# Designing a minibinder for a Sorangium cellulosum HTH domain protein

The target is a DNA binding HTH domain-containing protein from Sorangium cellulosum.

Target sequence: MGGMGETSPGRAPPPPPPSSDRRVETSLDAHKASERERILVALSSCNWNRVKAAQVVGLPRRTFYRRLKEYGIQ

Starting binder sequence: GPSADELLARIDAAIERGDAEEIIRLMDEVVAADPERFDNEYGDMMDKLDKYMAGTPAYEKAMRRLDRNADRAGEEIEKRAAAQ

Co-folded model of the target and the binder:
């Protein structure tokens, strides 16, 4: 298995206006998207038992419920 | 007995009054009557406690019971699923 090079982008377009921040390089935005996905997977695996899902994700209960609200998960 | 809707409406009113004893009694009743509904409503109850009662001893008492009842509701949900 060779070829450790990443897909070559070959260009660097100018950054977009800040209002729509196309700098998807921010680790916070990537973290939020990943956390939202992990929460949904945990809920599904726990039959939507939110207390158990919080334990699976590793978040304190109140933080977990705040994340549900922040991410629009009902 | 009263429906979960009726109990939750009474909880809302008790939170607005800051009546921790009534909040706790009613939460216990919701968990017993409809543990899934309690689990679904945890976040909204937490937000209302924050809004109306934050910074009071009544808040801490009600929040501690809310968390204890979340544990109880989760246990009841699993128990009923296993019995089916």
């Amino acid at each position: 298995m060779g070829g450790m090079g990443e897909t070559s982008p070959g260009r660097a377009p100018p950054p977009p206006p800040p209002s729509s921040d196309r700098r998807v390089e921010t680790s916070l935005d990537a973290h939020k998207a990943s956390e939202r996905e992990r929460i949904l997977v945990a809920l599904s695996s726990c039959n939507w038992n939110r207390v158990k899902a919080a334990q699976v994700v590793g978040l304190p209960r109140r933080t977990f419920y705040r994340r549900l609200k922040e991410y629009g998960i009902q | 007995g009263p429906s979960a809707d009726e109990l939750l409406a009474r909880i809302d009113a008790a939170i607005e009054r800051g009546d921790a004893e009534e909040i706790i009694r009613l939460m216990d009743e919701v968990v017993a009557a409809d543990p899934e509904r309690f689990d679904n409503e945890y976040g909204d109850m937490m937000d209302k406690l924050d809004k109306y009662m934050a910074g009071t001893p009544a808040y801490e008492k009600a929040m501690r019971r809310l968390d204890r009842n979340a544990d109880r509701a989760g246990e009841e949900i699993e128990k009923r699923a296993a019995a089916q």

All structures and binding effects described here are predicted by computation, and none has been measured.

Candidate 1. D67Y, in helix 4 of the starting binder, is predicted to diminish binding. The mutation exchanges a small, negatively charged side chain for a large, neutral aromatic one. Neither the starting design nor this variant settles into a reliable position on the target, so the decline cannot be traced to a particular contact. The starting design serves as the current lead.

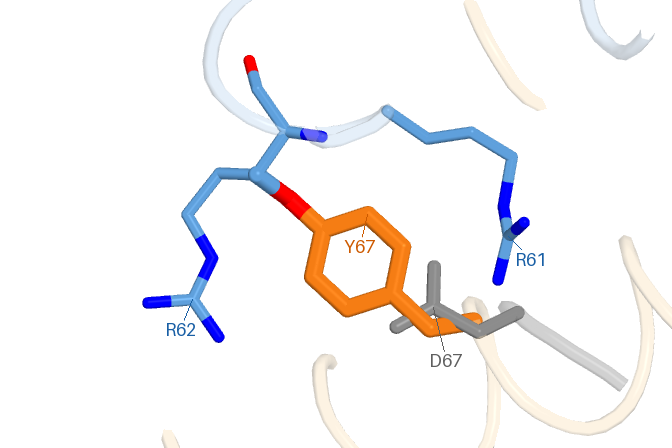
The D67Y mutation near target Arg61 and Arg62, with the old side chain in gray, the new one in orange and the target's residues in blue. Throughout, dashed lines are the polar contacts of just the one model drawn; the text goes by what most predictions agree on, which may be fewer bonds.

Candidate 2. With D47E, in helix 3, predicted binding is essentially unchanged. Glutamate keeps the charge of aspartate and extends it by one methylene group. Whereas the current lead has no dependable binding geometry, the variant is modelled with Glu47 resting against target Lys69 and forming a salt bridge with it. The pairing is chemically sensible, but it brings no clear advantage, and Asp47 stays.

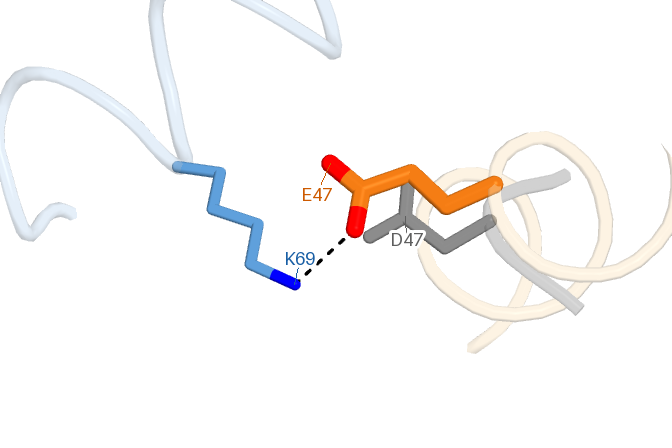
Binder position 47 in the D47E candidate, shown with target Lys69.

Candidate 3. R68A makes little difference to predicted binding. It removes a long, positively charged side chain from helix 4 and leaves only a methyl group. The placement of the binder is uncertain both before and after, so there are no trustworthy contacts to compare. The arginine seems to be neither a major help nor a major obstacle at this stage, and the mutation is not kept.

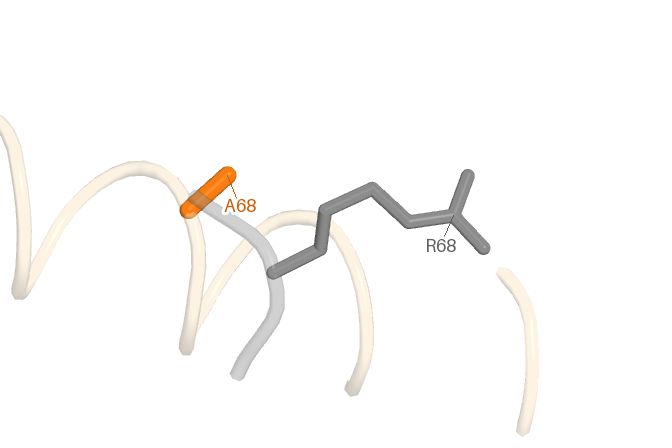
The R68A mutation, with no target residue near enough to be drawn.

Candidate 4. D50E comes out about level with the current lead in the prediction. This mutation lengthens another acidic side chain of helix 3, and the binder's Glu50 forms a salt bridge with target Arg66. As at position 47, a carboxylate finds a basic partner without improving the design as a whole, a reminder that one attractive contact is not enough to judge a candidate. The starting design remains the current lead.

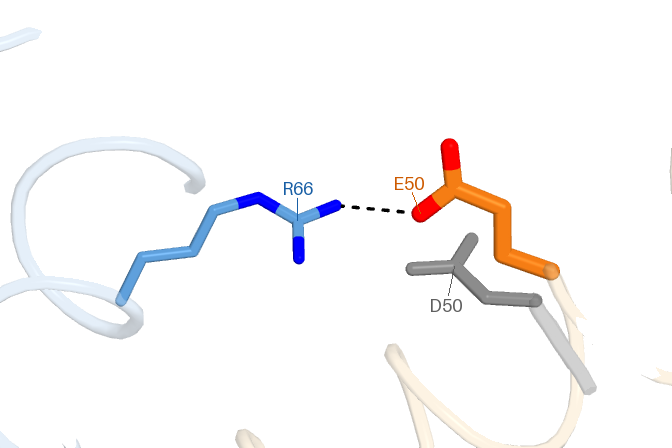
A close view of D50E beside target Arg66.

Candidate 5. E78D, toward the end of helix 4, is predicted to boost binding. The binder, previously without a well-defined position, now docks with Asp78 hydrogen-bonded to Asn49 in a loop of the target. Since the charge is the same, the gain probably comes from geometry. Aspartate holds its carboxylate closer to the backbone and has fewer rotatable bonds than glutamate, which may suit the nearby asparagine amide. This candidate becomes the current lead.

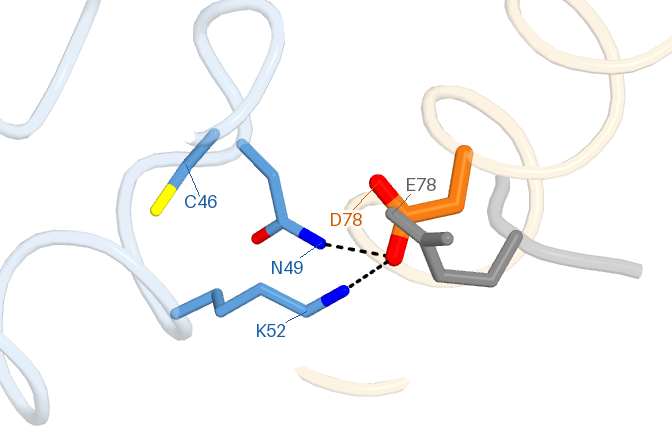
The E78D mutation with target Cys46, Asn49 and Lys52.

Candidate 6. The predicted effect of D67Q is negative. In the current lead, binder Asp67 forms salt bridges with Arg61 and Arg62, neighbors on a target helix, as well as a backbone hydrogen bond to Arg61. Glutamine can make hydrogen bonds but has no charge to offer the arginines, and the variant has no reliable docked arrangement. Loss of that charge pairing is the likely cause, although the side chain also grows longer. Asp67 is retained.

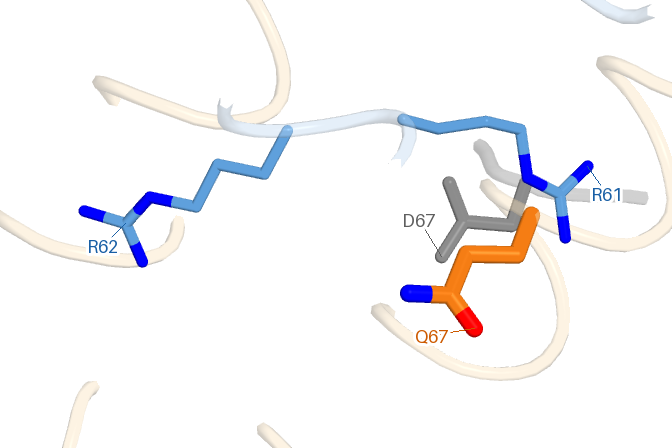
Position 67 of the binder in D67Q, together with target Arg61 and Arg62.

Candidate 7. D78L comes out behind the current lead in the prediction. Leucine branches at the same point as aspartate, but it ends in methyl groups and cannot accept the hydrogen bond that Asp78 receives from target Asn49. The model no longer places the binder with confidence. A roughly similar shape appears to be insufficient at this polar site, and the mutation is dropped.

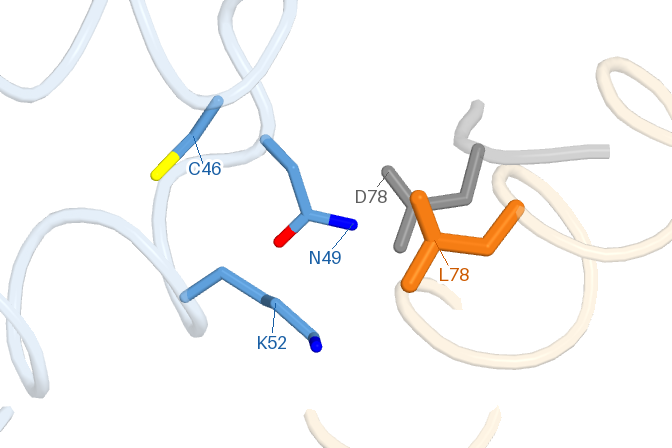
The D78L mutation and the surrounding target residues Cys46, Asn49 and Lys52.

Candidate 8. M46P is predicted to diminish binding sharply. Binder Met46, in helix 3, lies against target Arg62 and Arg66, whose long hydrocarbon stems offer a surface for a flexible nonpolar side chain. With proline, no convincing complex is found. Proline lacks the reach of methionine, and it also tends to distort a helix because it has no backbone amide hydrogen. Lost packing and a disturbed helix could both contribute, and this candidate cannot separate them. Met46 stays.

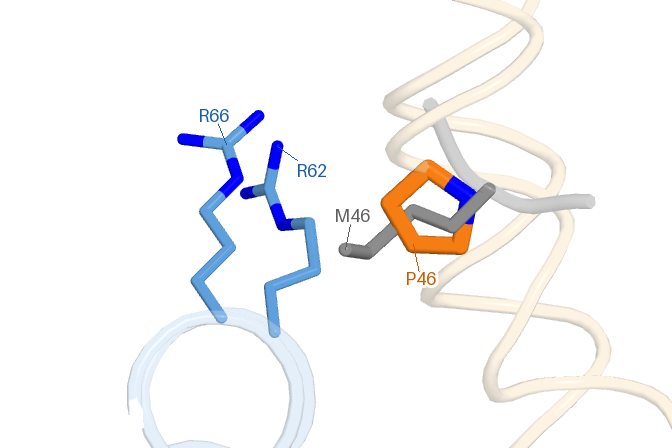
A close view of M46P with target Arg62 and Arg66.

Candidate 9. D67Y, now made in the binder that carries Asp78, leaves predicted binding greatly reduced. This time there is a defined interface to lose: Asp67 pairs with target Arg61 and Arg62, whereas the tyrosine variant cannot be positioned reliably. An aromatic ring can stack against an arginine in a suitable geometry, but here it apparently cannot stand in for a negative charge. Its bulk may be a further burden. The current lead is unchanged.

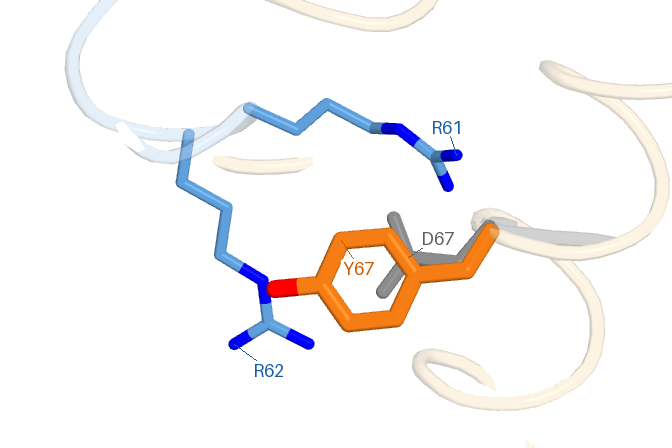
The D67Y variant laid onto the earlier design's pose, with target Arg61 and Arg62.

Candidate 10. For D78Q, the predicted effect is negative. The hydrogen bond from Asp78 to target Asn49 gives way to an uncertain binding arrangement, even though glutamine is capable of hydrogen bonding. Glutamate has the charge but is longer, leucine has similar reach but is nonpolar, and glutamine is both longer and neutral. Together these variants suggest that position 78 needs a short side chain with a polar tip, and Asp78 is kept.

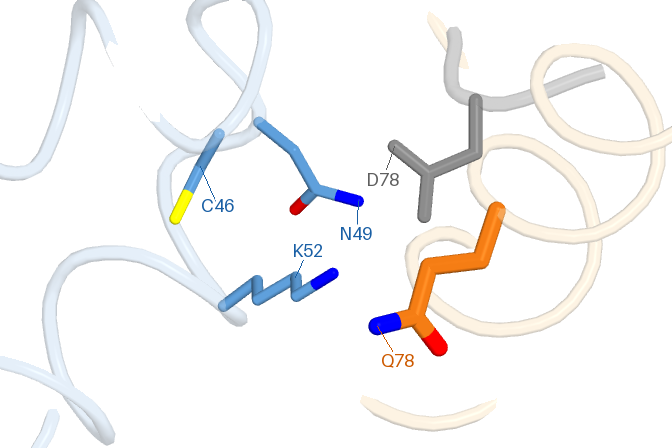
Binder position 78 in D78Q, shown with target Cys46, Asn49 and Lys52.

Candidate 11. D67E leaves predicted binding about the same. Glu67 preserves the salt bridge and the backbone hydrogen bond to target Arg61 but gives up the salt bridge to Arg62. Elsewhere, binder Asp78 comes to rest against target Lys52. The comparison with D67Q is instructive, because glutamate and glutamine are nearly the same size and only the charged one is tolerated. Charge therefore seems to matter more than exact length here. With no clear gain, the current lead keeps Asp67.

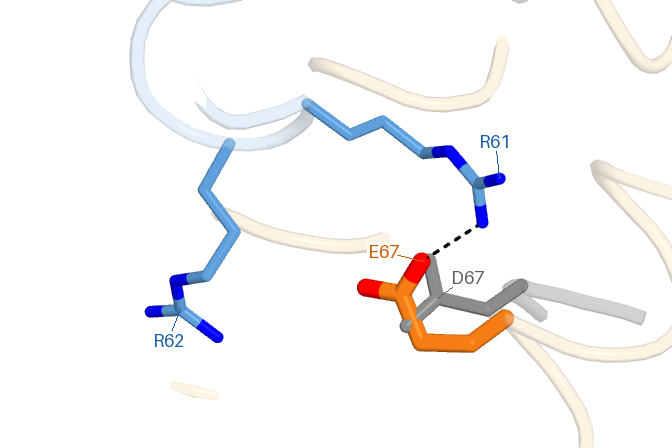
The D67E mutation next to target Arg61 and Arg62.

Candidate 12. G74N, in helix 4, comes out far ahead in the prediction. Gly74, having no side chain, offered only a backbone hydrogen bond to target Asn49. In its place, Asn74 nestles against target Asn49 and Val51 and forms hydrogen bonds with the backbone of Arg50 and with Tyr65. Elsewhere, binder Asp39 gains contact with target Tyr65, while binder Ala70 loses its packing against Arg61. The asparagine probably succeeds by filling unused space with an amide that can both donate and accept hydrogen bonds, linking parts of the target that are distant in sequence. Replacing glycine may also steady the helix. This candidate, carrying E78D/G74N, becomes the current lead.

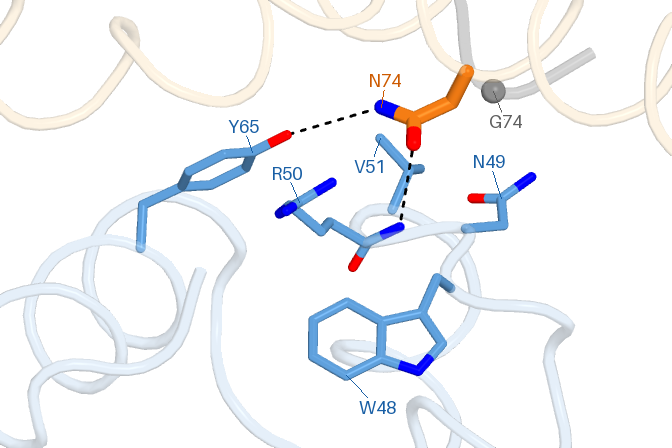
The G74N mutation among target Trp48, Asn49, Arg50, Val51 and Tyr65.

Candidate 13. Predicted binding is improved by G43A, in helix 3. Gly43 only grazes target Tyr65 and Lys69, whereas the methyl group of Ala43 sits against Lys69. The stem of a lysine is nonpolar, so a small hydrophobic group can pack on it while the charged tip stays free for other partners. Alanine also favors a helix much more than glycine does, and either effect could account for the gain. The mutation joins E78D/G74N in the current lead.

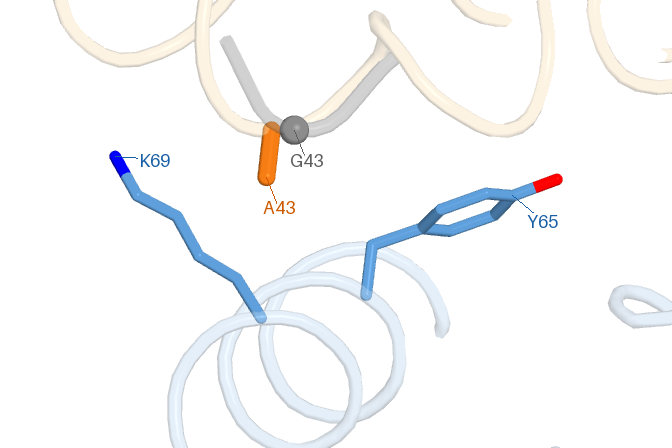
A close view of G43A with target Tyr65 and Lys69.

Candidate 14. N40A falls behind the current lead in the prediction. Binder Asn40, in helix 3, forms a hydrogen bond with target Arg50, but Ala40 makes no consistent contact with the target. Binder Ala43 picks up some packing against target Tyr65, which evidently does not compensate. Alanine helped where it added a side chain to glycine, but here it removes a polar group that was in use, and that probably explains the difference. Asn40 is retained.

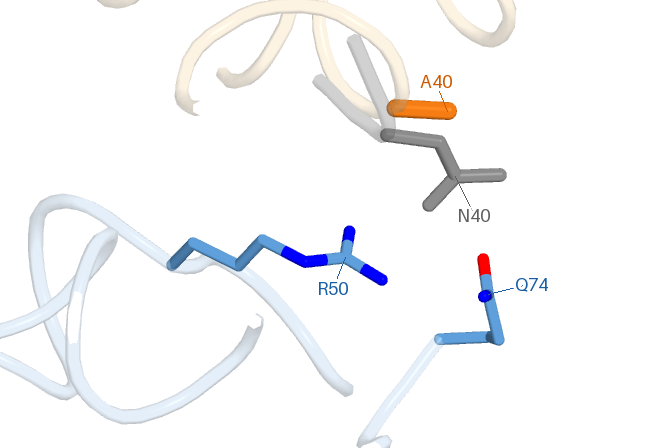
The N40A mutation, drawn with target Arg50 and Gln74.

Candidate 15. Y42S is predicted to diminish binding. The ring of binder Tyr42, in helix 3, lies against both Arg62 and Tyr65 of the target. Ser42 still touches Tyr65 but no longer reaches Arg62, and binder Met46 gains a contact with Tyr65. Serine preserves a hydroxyl group while discarding the ring, so the broad aromatic surface is likely what makes tyrosine useful here. The mutation is not carried forward.

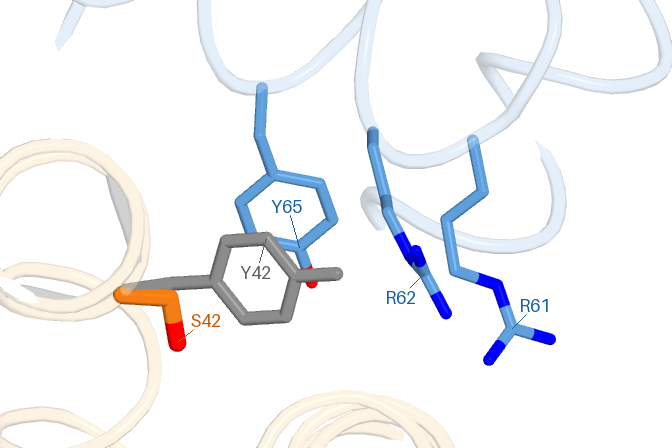
Binder position 42 in Y42S, with target Arg61, Arg62 and Tyr65.

Candidate 16. With D67A, the predicted effect is strongly negative. Alanine removes the carboxylate that pairs with target Arg61 and Arg62, and the binder loses its well-defined position despite the gains at positions 43 and 74. Because alanine is small and well suited to a helix, crowding is an unlikely explanation. Every neutral replacement tried at position 67, whether small, polar or aromatic, fares worse, which points to the negative charge as the essential feature. Asp67 stays.

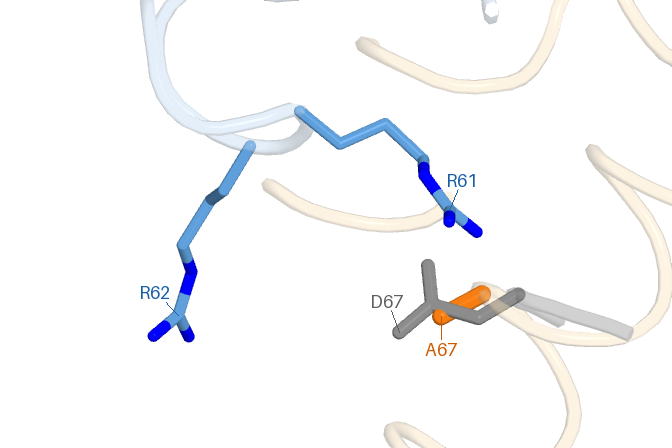
The D67A mutation beside target Arg61 and Arg62.

The best design overall is candidate 13, which carries G43A/G74N/E78D. It comes out far ahead of the starting design in predicted binding, and its interface is modelled with confidence.

Final binder sequence: GPSADELLARIDAAIERGDAEEIIRLMDEVVAADPERFDNEYADMMDKLDKYMAGTPAYEKAMRRLDRNADRANEEIDKRAAAQ

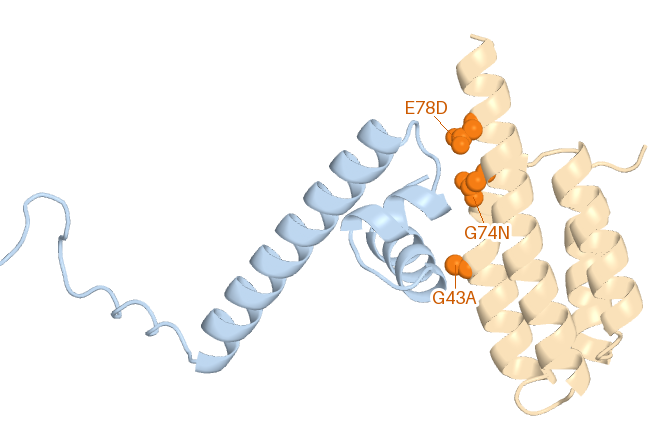
The whole final complex, with the target in pale blue, the binder in pale orange and the side chains that differ from the start as orange spheres.

For this target, the predictions favor a binder that presents acidic side chains from helices 3 and 4 to a strongly basic surface. The clearest requirement is a carboxylate at binder position 67, facing target Arg61 and Arg62, where aspartate and glutamate both serve. In the final model, further salt bridges run from binder Asp39 to target Arg50, Asp44 to Lys69, Asp47 to Arg66 and Lys69, Asp50 to Arg66, and Asp71 to Arg61. These are less well tested, and lengthening the acids at 47 and 50 brings no predicted benefit in the starting design.

Around the target's Asn49 loop, the predictions favor short polar side chains. Binder Asn74 fits against target Asn49, Arg50 and Val51 and hydrogen-bonds to the Arg50 backbone and Tyr65. Binder Asp78 hydrogen-bonds to Asn49 and, in the final model, forms a salt bridge with Lys52. On helix 3, Asn40 supplies a hydrogen bond to target Arg50. Packing completes the interface, with an aromatic ring at binder position 42 against target Arg62 and Tyr65, alanine at 43 against Lys69, methionine at 46 against Arg62 and Arg66, and the untested Met63 against Arg62.

The predictions disfavor a neutral residue at binder position 67, a longer or nonpolar one at 78, proline at 46, and trimming away the amide at 40 or the ring at 42. They also weigh against leaving glycine at 43 and 74, where a modest side chain can reach the target.